# Reshaping an antibody interface on an archaeal Roadblock/LAMTOR2 protein

An arginine projects from the first helix of this archaeal Roadblock/LAMTOR2 domain-containing protein, facing both chains of an antibody Fv. Around it, the site takes in a strand and the target's glutamate-bearing C-terminal helix. All structures and binding effects here come from prediction rather than measurement.

Target sequence: MLERLMGALCAVPGVEQSYIIDDLGTIISSVGDVGFIPSTSMLGLIVNQATESAKVTGIGIVEEIWLEGEKRTIIDRLRTDLLLILEGRGGQLGRWRYAIESCRESVESLC

Starting antibody: VH: EVHLVESGGALVKPGGSLKLSCAASGFTFRKYPLSWVRQTPDKRLEWVATILEGDSPTYYPDSVKGQFTISRDNAKNTLYLQMSSLKSEDTAMYYCSIYTKYGLDYWGQGTSVTVSS VL: DVLMTQTPLSLPVSLGDQASISCKSSQSLLRSNGSNSLEWYLQKPGQSPKLLVYKASNRLSGVPDRFSGSGSGTDFTLKISRVEAEDLGTYYCFQTSLSTDAFGGGTKLEIK

Predicted complex (target, then binder):
């Protein structure tokens, strides 16, 4: 069932891969084109840097991070110990975010 | 305590329609994907519909696609199955069930549907 | 749709015998994280099905250790090392794919 939810995220225009990692860097689920997957330690570094910046600016807990370039990566804090990641190119950021919101609680419950 | 109660099963004529309900309690209803599973008189289990969080996406086997519609009302903690153009092969006990990280972890007692002339 | 083929359809045993039930899938159930999306259910007479084994080989809490699931990809087996009266009923394998679910045809475990 978890792969079905993750597969539904890959059906969103522009999404090429969806995956979930834990705080140890273990891939809990991965669906989509297995092109380049960033190192799980690199994703952890990005999240830690964003967290420290959020403390300095006083914005609170980092819930999501967007990396927009030739490709897009969304990093969503599914749970304190889990990250949900969408990667791809094109499409619309707003549609990606809506898709995550529509299934977040189900995805979390299946982890 | 997780509790599922199916209702709405009846005797219907071929070509008829029927709407089944599944009342749920004892868990956070909106968080879980839900399914309808039927058991035919020969004891075969058949998956007939799944709904994810919210009203979409929904999933069906080819055998009932276009005939059955699964829906949920998270405010009422209720799952539905709308059945149309019923045939004798749709005669079964209909169960609702909850997907957890383990599988179809909780089941109701079922509601009986008979399609006969 | 994924086809699940279960054998045998009927398995008569004496209490204390070992039982072995086979399930074959028309598609690989091996997922990217190395787990298999296959479950085993038992339905006792007059009851709803109950989940016994998930991810091919993991027993649910409260399931006796005489139950052992194995296999990967397309071929799976459920073994009962010593059948007890409470194990009698119909066993079903089940898979979840990206778009469809499917049960096996069932195996009735009954006294000889």
């Amino acid at each position: 069932m978890l792969e079905r939810l993750m597969g539904a995220l890959c059906a969103v225009p522009g999404v090429e891969q969806s995956y979930i990692i834990d705080d140890l860097g273990t891939i809990i689920s991965s669906v989509g084109d297995v092109g380049f997957i960033p190192s799980t330690s690199m994703l952890g570094l990005i999240v830690n840097q964003a967290t420290e910046s959020a403390k300095v600016t006083g914005i609170g807990i980092v819930e999501e991070i967007w990396l927009e370039g030739e490709k897009r990566t969304i990093i969503d804090r599914l749970r304190t110990d889990l990250l949900l990641i969408l990667e791809g190119r094109g499409g619309q950021l707003g549609r990606w975010r809506y898709a995550i919101e529509s299934c977040r609680e189900s995805v979390e419950s299946l982890c | 305590e997780v509790h599922l109660v199916e209702s709405g099963g009846a005797l219907v004529k071929p070509g008829g329609s029927l709407k089944l309900s599944c009342a749920a309690s004892g868990f956070t209803f909106r968080k879980y994907p839900l399914s309808w599973v039927r058991q035919t008189p020969d004891k075969r289990l058949e998956w007939v519909a799944t709904i994810l969080e919210g009203d979409s996406p929904t999933y069906y086997p080819d055998s009932v696609k276009g005939q059955f519609t699964i829906s949920r009302d998270n405010a009422k903690n209720t799952l539905y199955l709308q059945m149309s153009s019923l045939k004798s092969e749709d005669t079964a006990m209909y169960y609702c069930s909850i997907y957890t990280k383990y599988g179809l972890d909780y089941w109701g007692q079922g509601t009986s549907v008979t399609v006969s002339s | 749709d994924v086809l699940m083929t279960q054998t045998p359809l009927s398995l008569p045993v004496s209490l204390g015998d070992q039982a072995s039930i086979s399930c074959k899938s028309s598609q690989s159930l091996l997922r990217s994280n190395g787990s298999n999306s296959l479950e085993w259910y038992l339905q006792k007479p007059g009851q709803s099905p109950k989940l016994l084994v998930y991810k091919a080989s993991n027993r649910l809490s409260g399931v006796p250790d005489r139950f052992s699931g194995s296999g990967s990809g397309t071929d799976f087996t459920l073994k009962i090392s010593r059948v007890e009266a409470e194990d009698l009923g119909t066993y079903y394998c089940f898979q979840t794919s990206l778009s469809t679910d499917a049960f096996g045809g069932g195996t009735k475990l009954e006294i000889k």

Antibody residues are marked HC (heavy chain) or LC (light chain) and numbered sequentially along each chain. Each step is compared with the reference, the best design so far.

## Step 1: HC 30 and 32

In HC CDR-H1, the changes are R to W at position 30 and Y to F at position 32. HC R30 forms a salt bridge with target E105, and HC Y32 rests against target S109.

The pair is predicted to weaken binding. Both new rings touch the same partners, but tryptophan cannot form a salt bridge. The lost bridge is a likely cause, though the missing tyrosine hydroxyl may contribute.

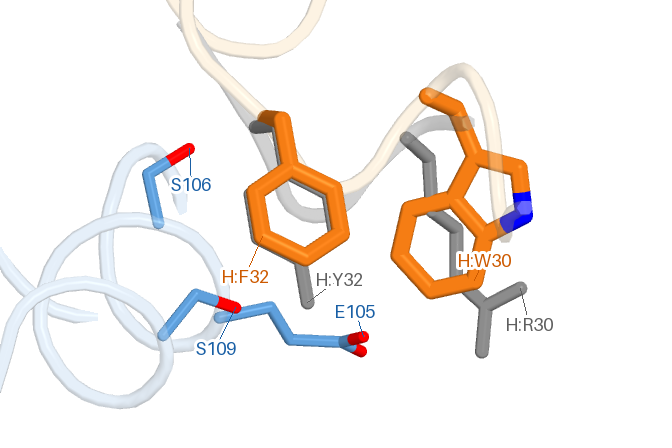
HC R to W at 30 and Y to F at 32 near target E105, S106 and S109, with old side chains gray, new ones orange and target residues blue. In every panel, a dashed line is a polar contact in that particular model; the discussion ignores those that don't recur across predictions.

## Step 2: HC 33 and 53

The HC takes P to Y at position 33 and E to N at position 53. HC P33 lies against target M1 and L110, while HC E53, in CDR-H2, touches target C103 near the like charge of E105.

Introducing both is expected to lower binding sharply. The complex cannot be modelled reliably, so the new contacts are unknown. Tyrosine may be too large for proline's niche.

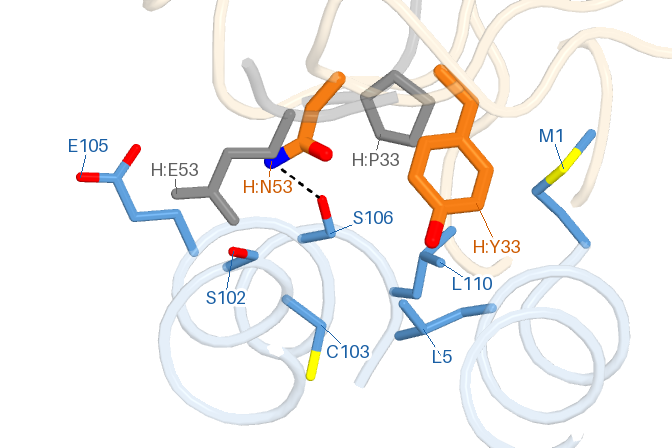
HC P to Y at 33 and E to N at 53, with target M1, C103, E105 and L110.

## Step 3: HC 53 and LC 99

Here E to S at HC position 53 accompanies S to T at LC position 99. The glutamate sits near target E105, and the CDR-L3 serine only grazes target R4.

This variant gains predicted affinity and becomes the reference. HC S53 hydrogen-bonds to target S106, while LC T99 stays marginal. Trading repulsion for a hydrogen bond is a plausible reason, although neither change is tested alone.

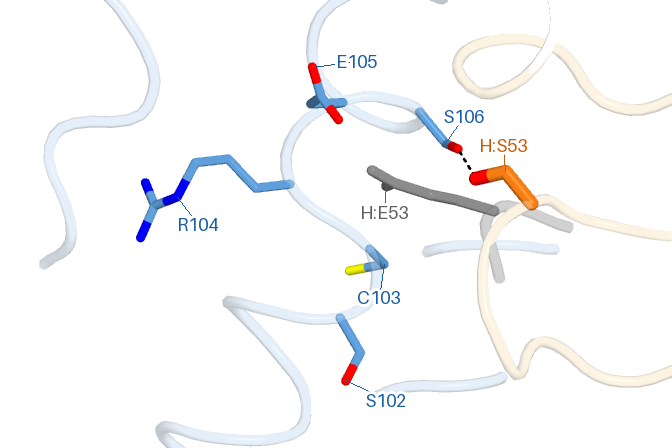
HC E to S at 53, beside target C103, E105 and S106.

## Step 4: LC 98 and 101

In LC CDR-L3, the changes are L to F at position 98 and D to G at position 101. LC L98 contacts target E3 and V31, and its backbone hydrogen-bonds to R4. LC D101 forms a salt bridge with that same arginine.

Binding is expected to fall far below the reference. No trustworthy arrangement emerges. Glycine removes the countercharge for target R4 while the ring adds bulk nearby, and either could unsettle the loop.

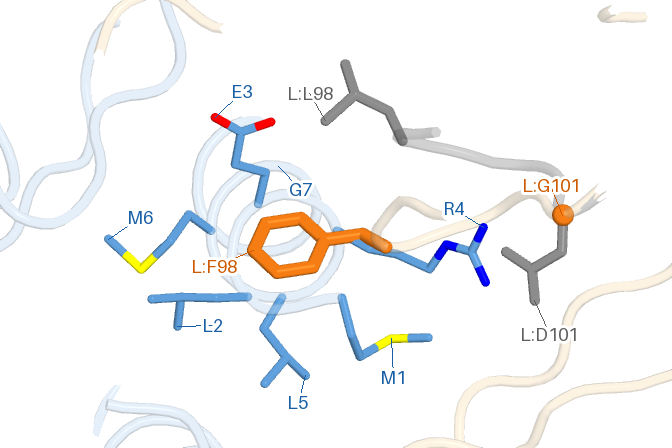
LC L to F at 98 and D to G at 101, laid onto the earlier design's pose near target E3 and R4.

## Step 5: HC 31 and LC 100

This step combines K to R at HC position 31 with T to S at LC position 100. The lysine touches target E105, and its backbone hydrogen-bonds to S106 and S109. The threonine's backbone bonds to target R4.

The pair is predicted to improve binding, and both changes are kept. HC R31 adds a salt bridge to target E105 while still bonding to S106 and S109, and LC S100 keeps the backbone bond. Arginine's broad charged tip may reach the acid better than lysine does, though the credit cannot be divided.

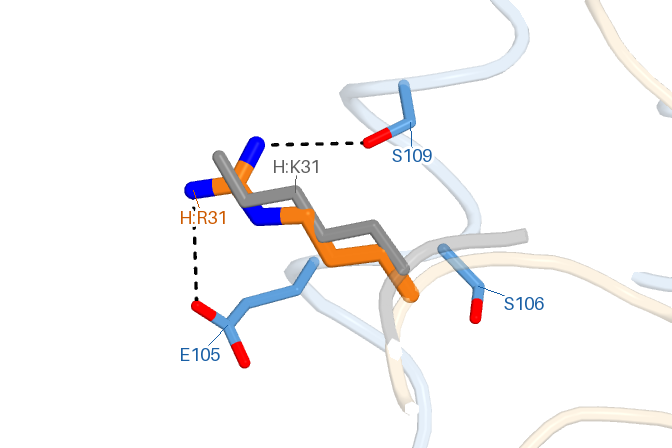
HC K to R at 31, facing target E105, S106 and S109.

## Step 6: HC 105

The single change is D to G at HC position 105, a CDR-H3 residue with no lasting target contact.

With glycine in place, the target is predicted to be engaged better, making this the reference. Glycine makes no steady contact either, so the contacts leave the gain unexplained. Altered loop flexibility or reduced negative charge could be responsible.

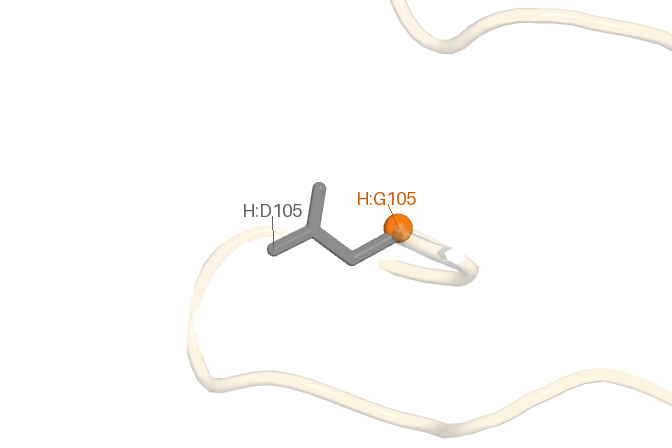
HC D to G at 105, with no target residue close enough to draw.

## Step 7: HC 59 and LC 98

The changes are Y to A at HC position 59 and L to Q at LC position 98. The CDR-H2 tyrosine lies against target R4, and the leucine against target E3 and V31.

Together they greatly weaken predicted binding. HC A59 hardly reaches the arginine, while LC Q98 keeps leucine's contacts and LC R31 gains a salt bridge to target E3. Removing the ring beside target R4 and placing an amide against V31 could both be costly.

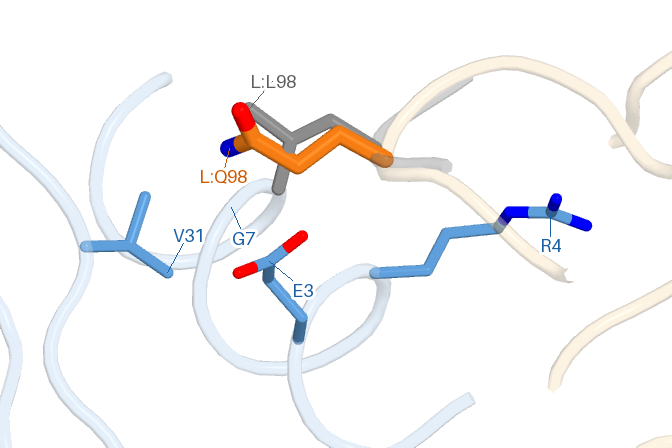
LC L to Q at 98, among target E3, R4, G7 and V31.

## Step 8: HC 31 and 99

The HC takes R to G at position 31 and Y to R at position 99. In the current reference, HC R31 bridges target E105 and E108 and bonds to S106 and S109. HC Y99, in CDR-H3, contacts target M1.

Introducing these is expected to lower binding steeply. The model finds no dependable placement. Glycine cannot supply the salt bridges, and a charged arginine may suit methionine poorly.

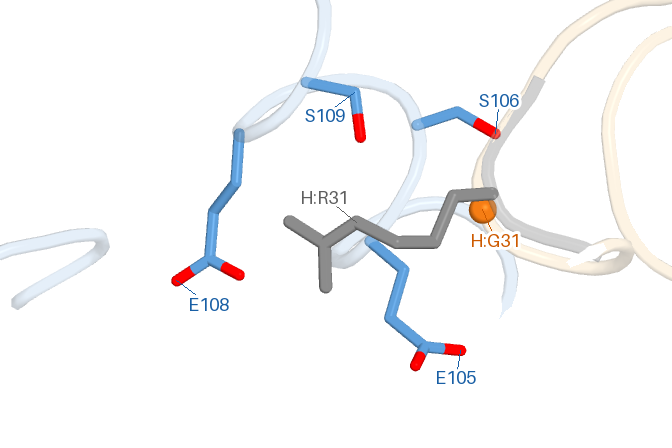
HC R to G at 31, opposite target E105, S106, E108 and S109.

## Step 9: HC 53 and LC 36

Here S to N at HC position 53 joins N to S at LC position 36. The serine hydrogen-bonds to target S106, while the CDR-L1 asparagine has no stable target contact.

The variant gains computed affinity and becomes the reference. HC N53 bonds to the backbone of target S102 and rests against S106, while LC S36 forms no steady contact. HC L52 now also touches target R4, and LC S32 settles against target S30.

The longer, neutral amide may fit this helix better. Its success in this pair also points suspicion at HC Y33 in step 2.

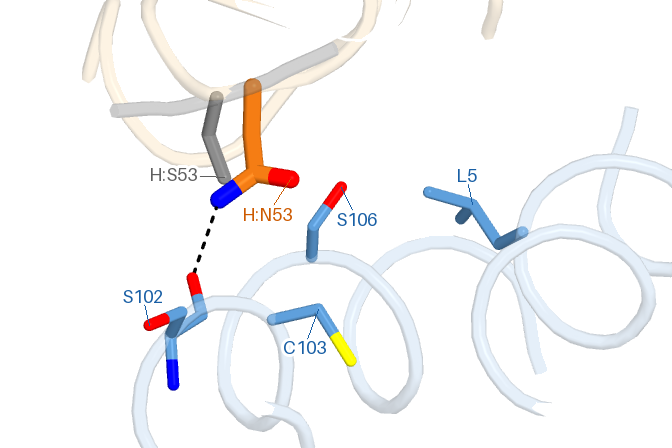
HC S to N at 53, near target L5, S102, C103 and S106.

## Step 10: HC 31 and 99

The HC changes are R to G at position 31 and Y to N at position 99. The arginine engages target E105, E108 and the neighbouring serines, and the tyrosine meets target M1.

Binding is expected to decrease greatly relative to the reference. HC G31 retains backbone bonds to target S106 and S109 but loses the salt bridges, and HC N99 still touches M1. HC P33 loses target L5 and LC T96 loses M1, although LC R31 gains a bridge to target E3. Backbone bonds alone seem insufficient at HC 31, but the tyrosine's removal may also count.

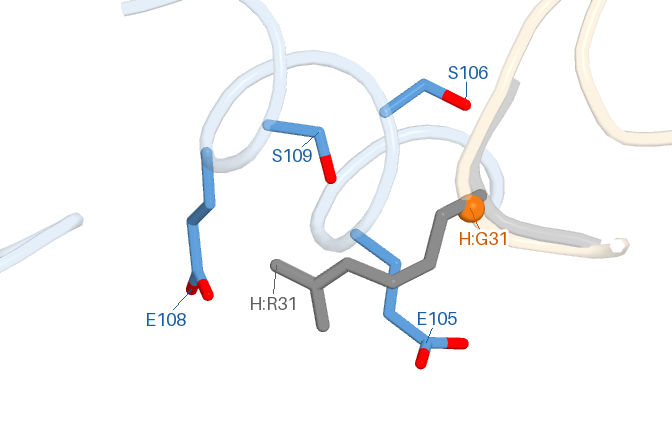
HC R to G at 31, alongside target E105, S106, E108 and S109.

## Step 11: LC 31 and 98

The LC takes R to N at position 31 and L to W at position 98. Both original residues touch target E3, and the leucine also meets V31 and bonds to R4.

The pair is predicted to impair binding severely. LC N31 still touches target E3, but LC W98 only skims E3, R4 and G7, losing the backbone bond. Contacts also slip at HC R31, HC P33 and LC S32, suggesting that the bulky indole shifts the whole antibody. The lost positive charge may contribute.

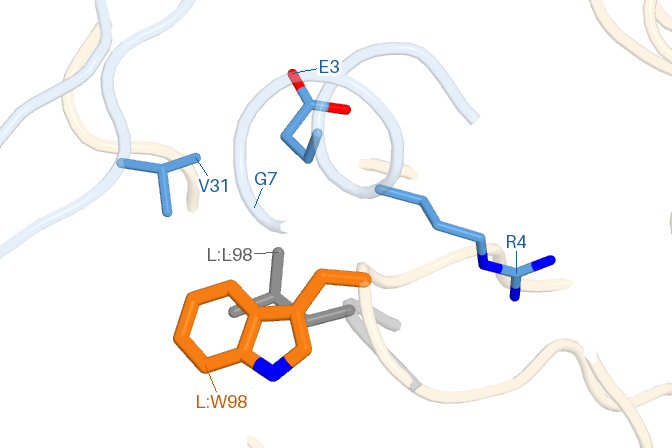
LC L to W at 98, by target E3, R4, G7 and V31.

## Step 12: HC 30 and LC 32

This step pairs R to L at HC position 30 with S to V at LC position 32. The arginine bridges target E105, and the serine hydrogen-bonds to the backbone of target S30.

With these in place, the target is predicted to be engaged less well. HC L30 loses steady contact, and LC V32 touches target S30 without bonding. HC R31 also loses its hold on target E108 and the E105 backbone. Both changes remove polar partners, which likely explains the decline.

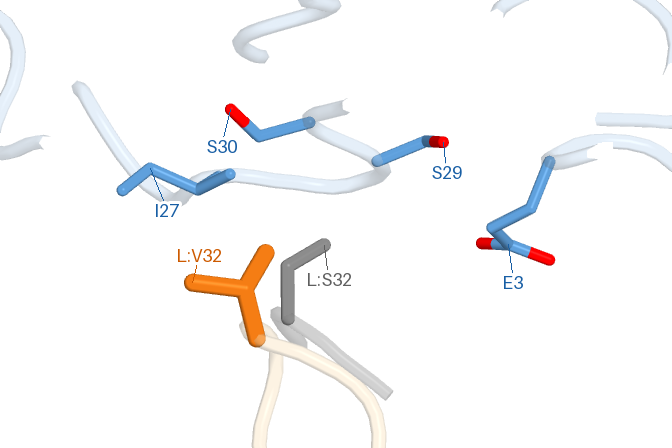
LC S to V at 32, near target E3, I27, S29 and S30.

## Step 13: LC 98

L to F at LC position 98 now comes alone, replacing the leucine that contacts target E3, R4 and V31.

It weakens predicted binding. Phenylalanine keeps the same contacts, so these do not explain the loss, but a rigid ring may fit less comfortably. The larger drop in step 4 hints that removing LC D101 carried its own cost, though the reference then was different.

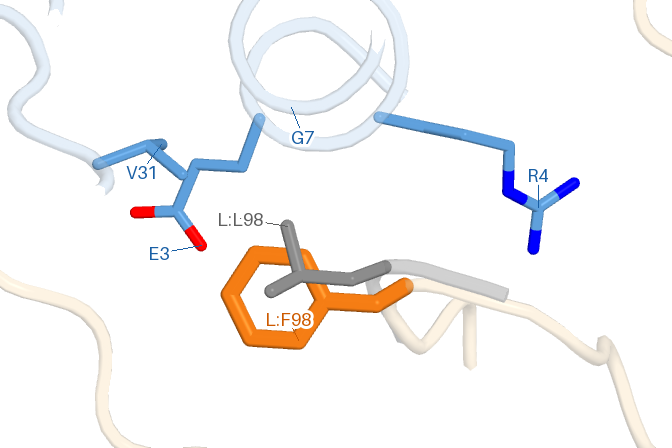
LC L to F at 98, with target E3, R4, G7 and V31.

## Step 14: HC 32 and 59

The HC changes are Y to N at position 32 and Y to I at position 59. The first ring covers target S109 and L110, and the second flanks target R4.

Introducing both is expected to lower binding drastically. The predicted complex is too uncertain to read. Losing aromatic surface against both target helices is a possible cause.

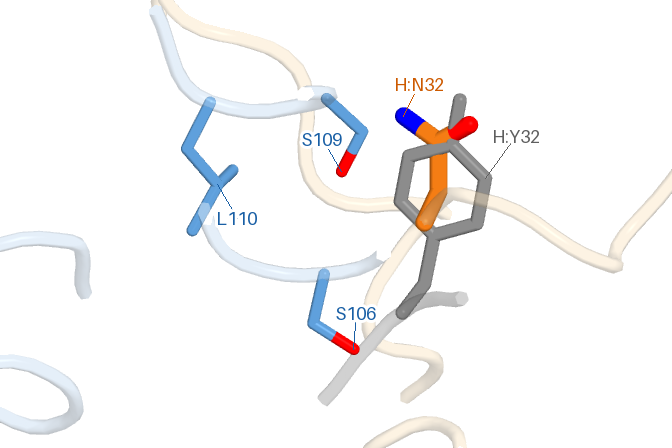
HC Y to N at 32, near target S106, S109 and L110.

## Step 15: HC 59 and LC 32

Here Y to S at HC position 59 accompanies S to R at LC position 32. The tyrosine leans on target R4, and the serine bonds to the backbone of target S30.

The variant loses predicted affinity. Yet HC S59 hydrogen-bonds to target R4, and LC R32 bonds to target S30 and the G32 backbone. Exposed hydrogen bonds compete with water and may not repay the loss of a well-seated ring.

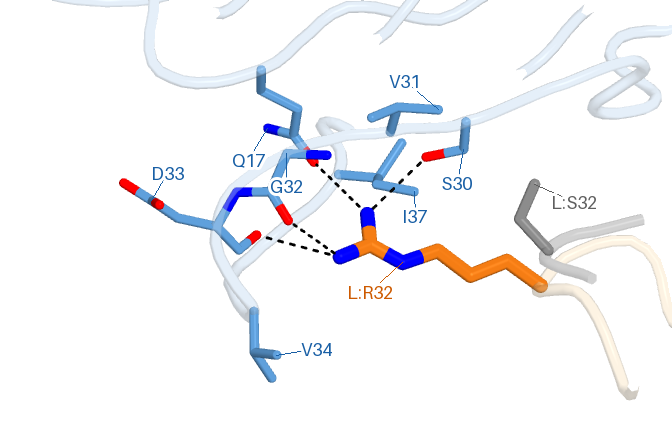
LC S to R at 32, near target S30, V31 and G32.

## Step 16: LC 33 and 98

The LC takes N to R at position 33 and L to E at position 98. The asparagine bonds to the backbone of target I28, and the leucine contacts target E3, R4 and V31.

Binding is expected to decrease relative to the reference. LC R33 bonds to the target I27 backbone instead and lies against I27 and I28, while LC E98 retains only the backbone bond to R4. LC R31 gains a bridge to target E3, but LC S32 sits less closely against S30. Glutamate plausibly suits neither the acidic E3 nor the nonpolar V31.

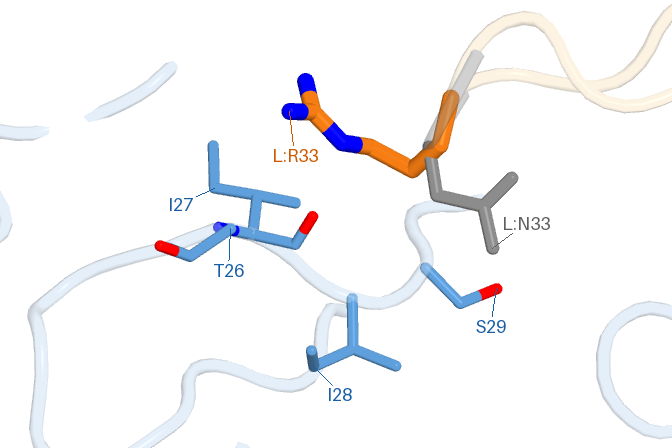
LC N to R at 33, beside target T26, I27, I28 and S29.

## Step 17: HC 59 and LC 99

The changes are Y to S at HC position 59 and T to S at LC position 99. The tyrosine lies along target R4, which the threonine only brushes.

The pair is predicted to impair binding. HC S59 again hydrogen-bonds to the arginine, and LC S99 remains peripheral. Every variant lacking this tyrosine fares worse in the predictions, suggesting that the ring matters, although it is never changed alone.

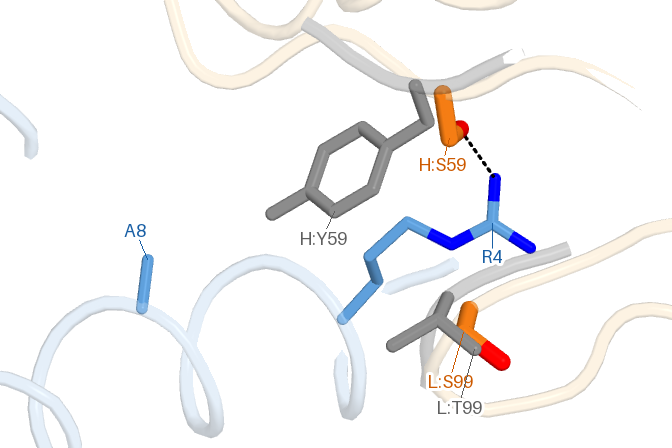
HC Y to S at 59 and LC T to S at 99, near target R4 and A8.

## The resulting design

The best design is the reference from step 9, predicted to bind far better than the start, with a confidently modelled interface. Its HC carries K to R at position 31, E to N at 53 and D to G at 105. Its LC carries N to S at position 36, S to T at 99 and T to S at 100.

Final antibody: VH: EVHLVESGGALVKPGGSLKLSCAASGFTFRRYPLSWVRQTPDKRLEWVATILNGDSPTYYPDSVKGQFTISRDNAKNTLYLQMSSLKSEDTAMYYCSIYTKYGLGYWGQGTSVTVSS VL: DVLMTQTPLSLPVSLGDQASISCKSSQSLLRSNGSSSLEWYLQKPGQSPKLLVYKASNRLSGVPDRFSGSGSGTDFTLKISRVEAEDLGTYYCFQTSLTSDAFGGGTKLEIK

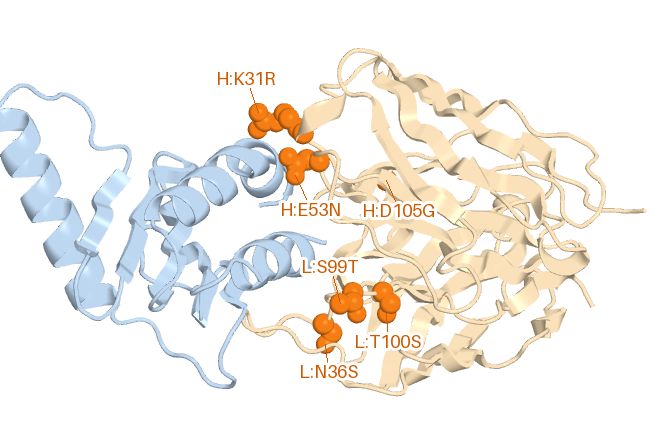
The whole final complex, with the target pale blue, the antibody pale orange and side chains that differ from the start as orange spheres.

## What this target wants

Around target R4, the predictions favor an acid at LC 101, tyrosine at HC 59 and a CDR-L3 backbone placed to hydrogen-bond. LC 98 does best as leucine against target E3 and V31.

Along the C-terminal helix, they favor arginines at HC 30 and 31 facing target E105, with the latter also reaching E108, and a neutral asparagine at HC 53. HC Y32, P33 and Y99 cover target L110 and M1, while small polar residues at LC 32 and 33 meet the target strand's backbone. Glycine is preferred to aspartate at HC 105, for reasons the contacts do not reveal.

The predictions discourage acids beside the target's glutamates, added bulk at LC 98 or HC 33, and giving up the interface tyrosines or salt bridges. Most of these lessons rest on paired changes, so they hold more firmly for regions than for single residues.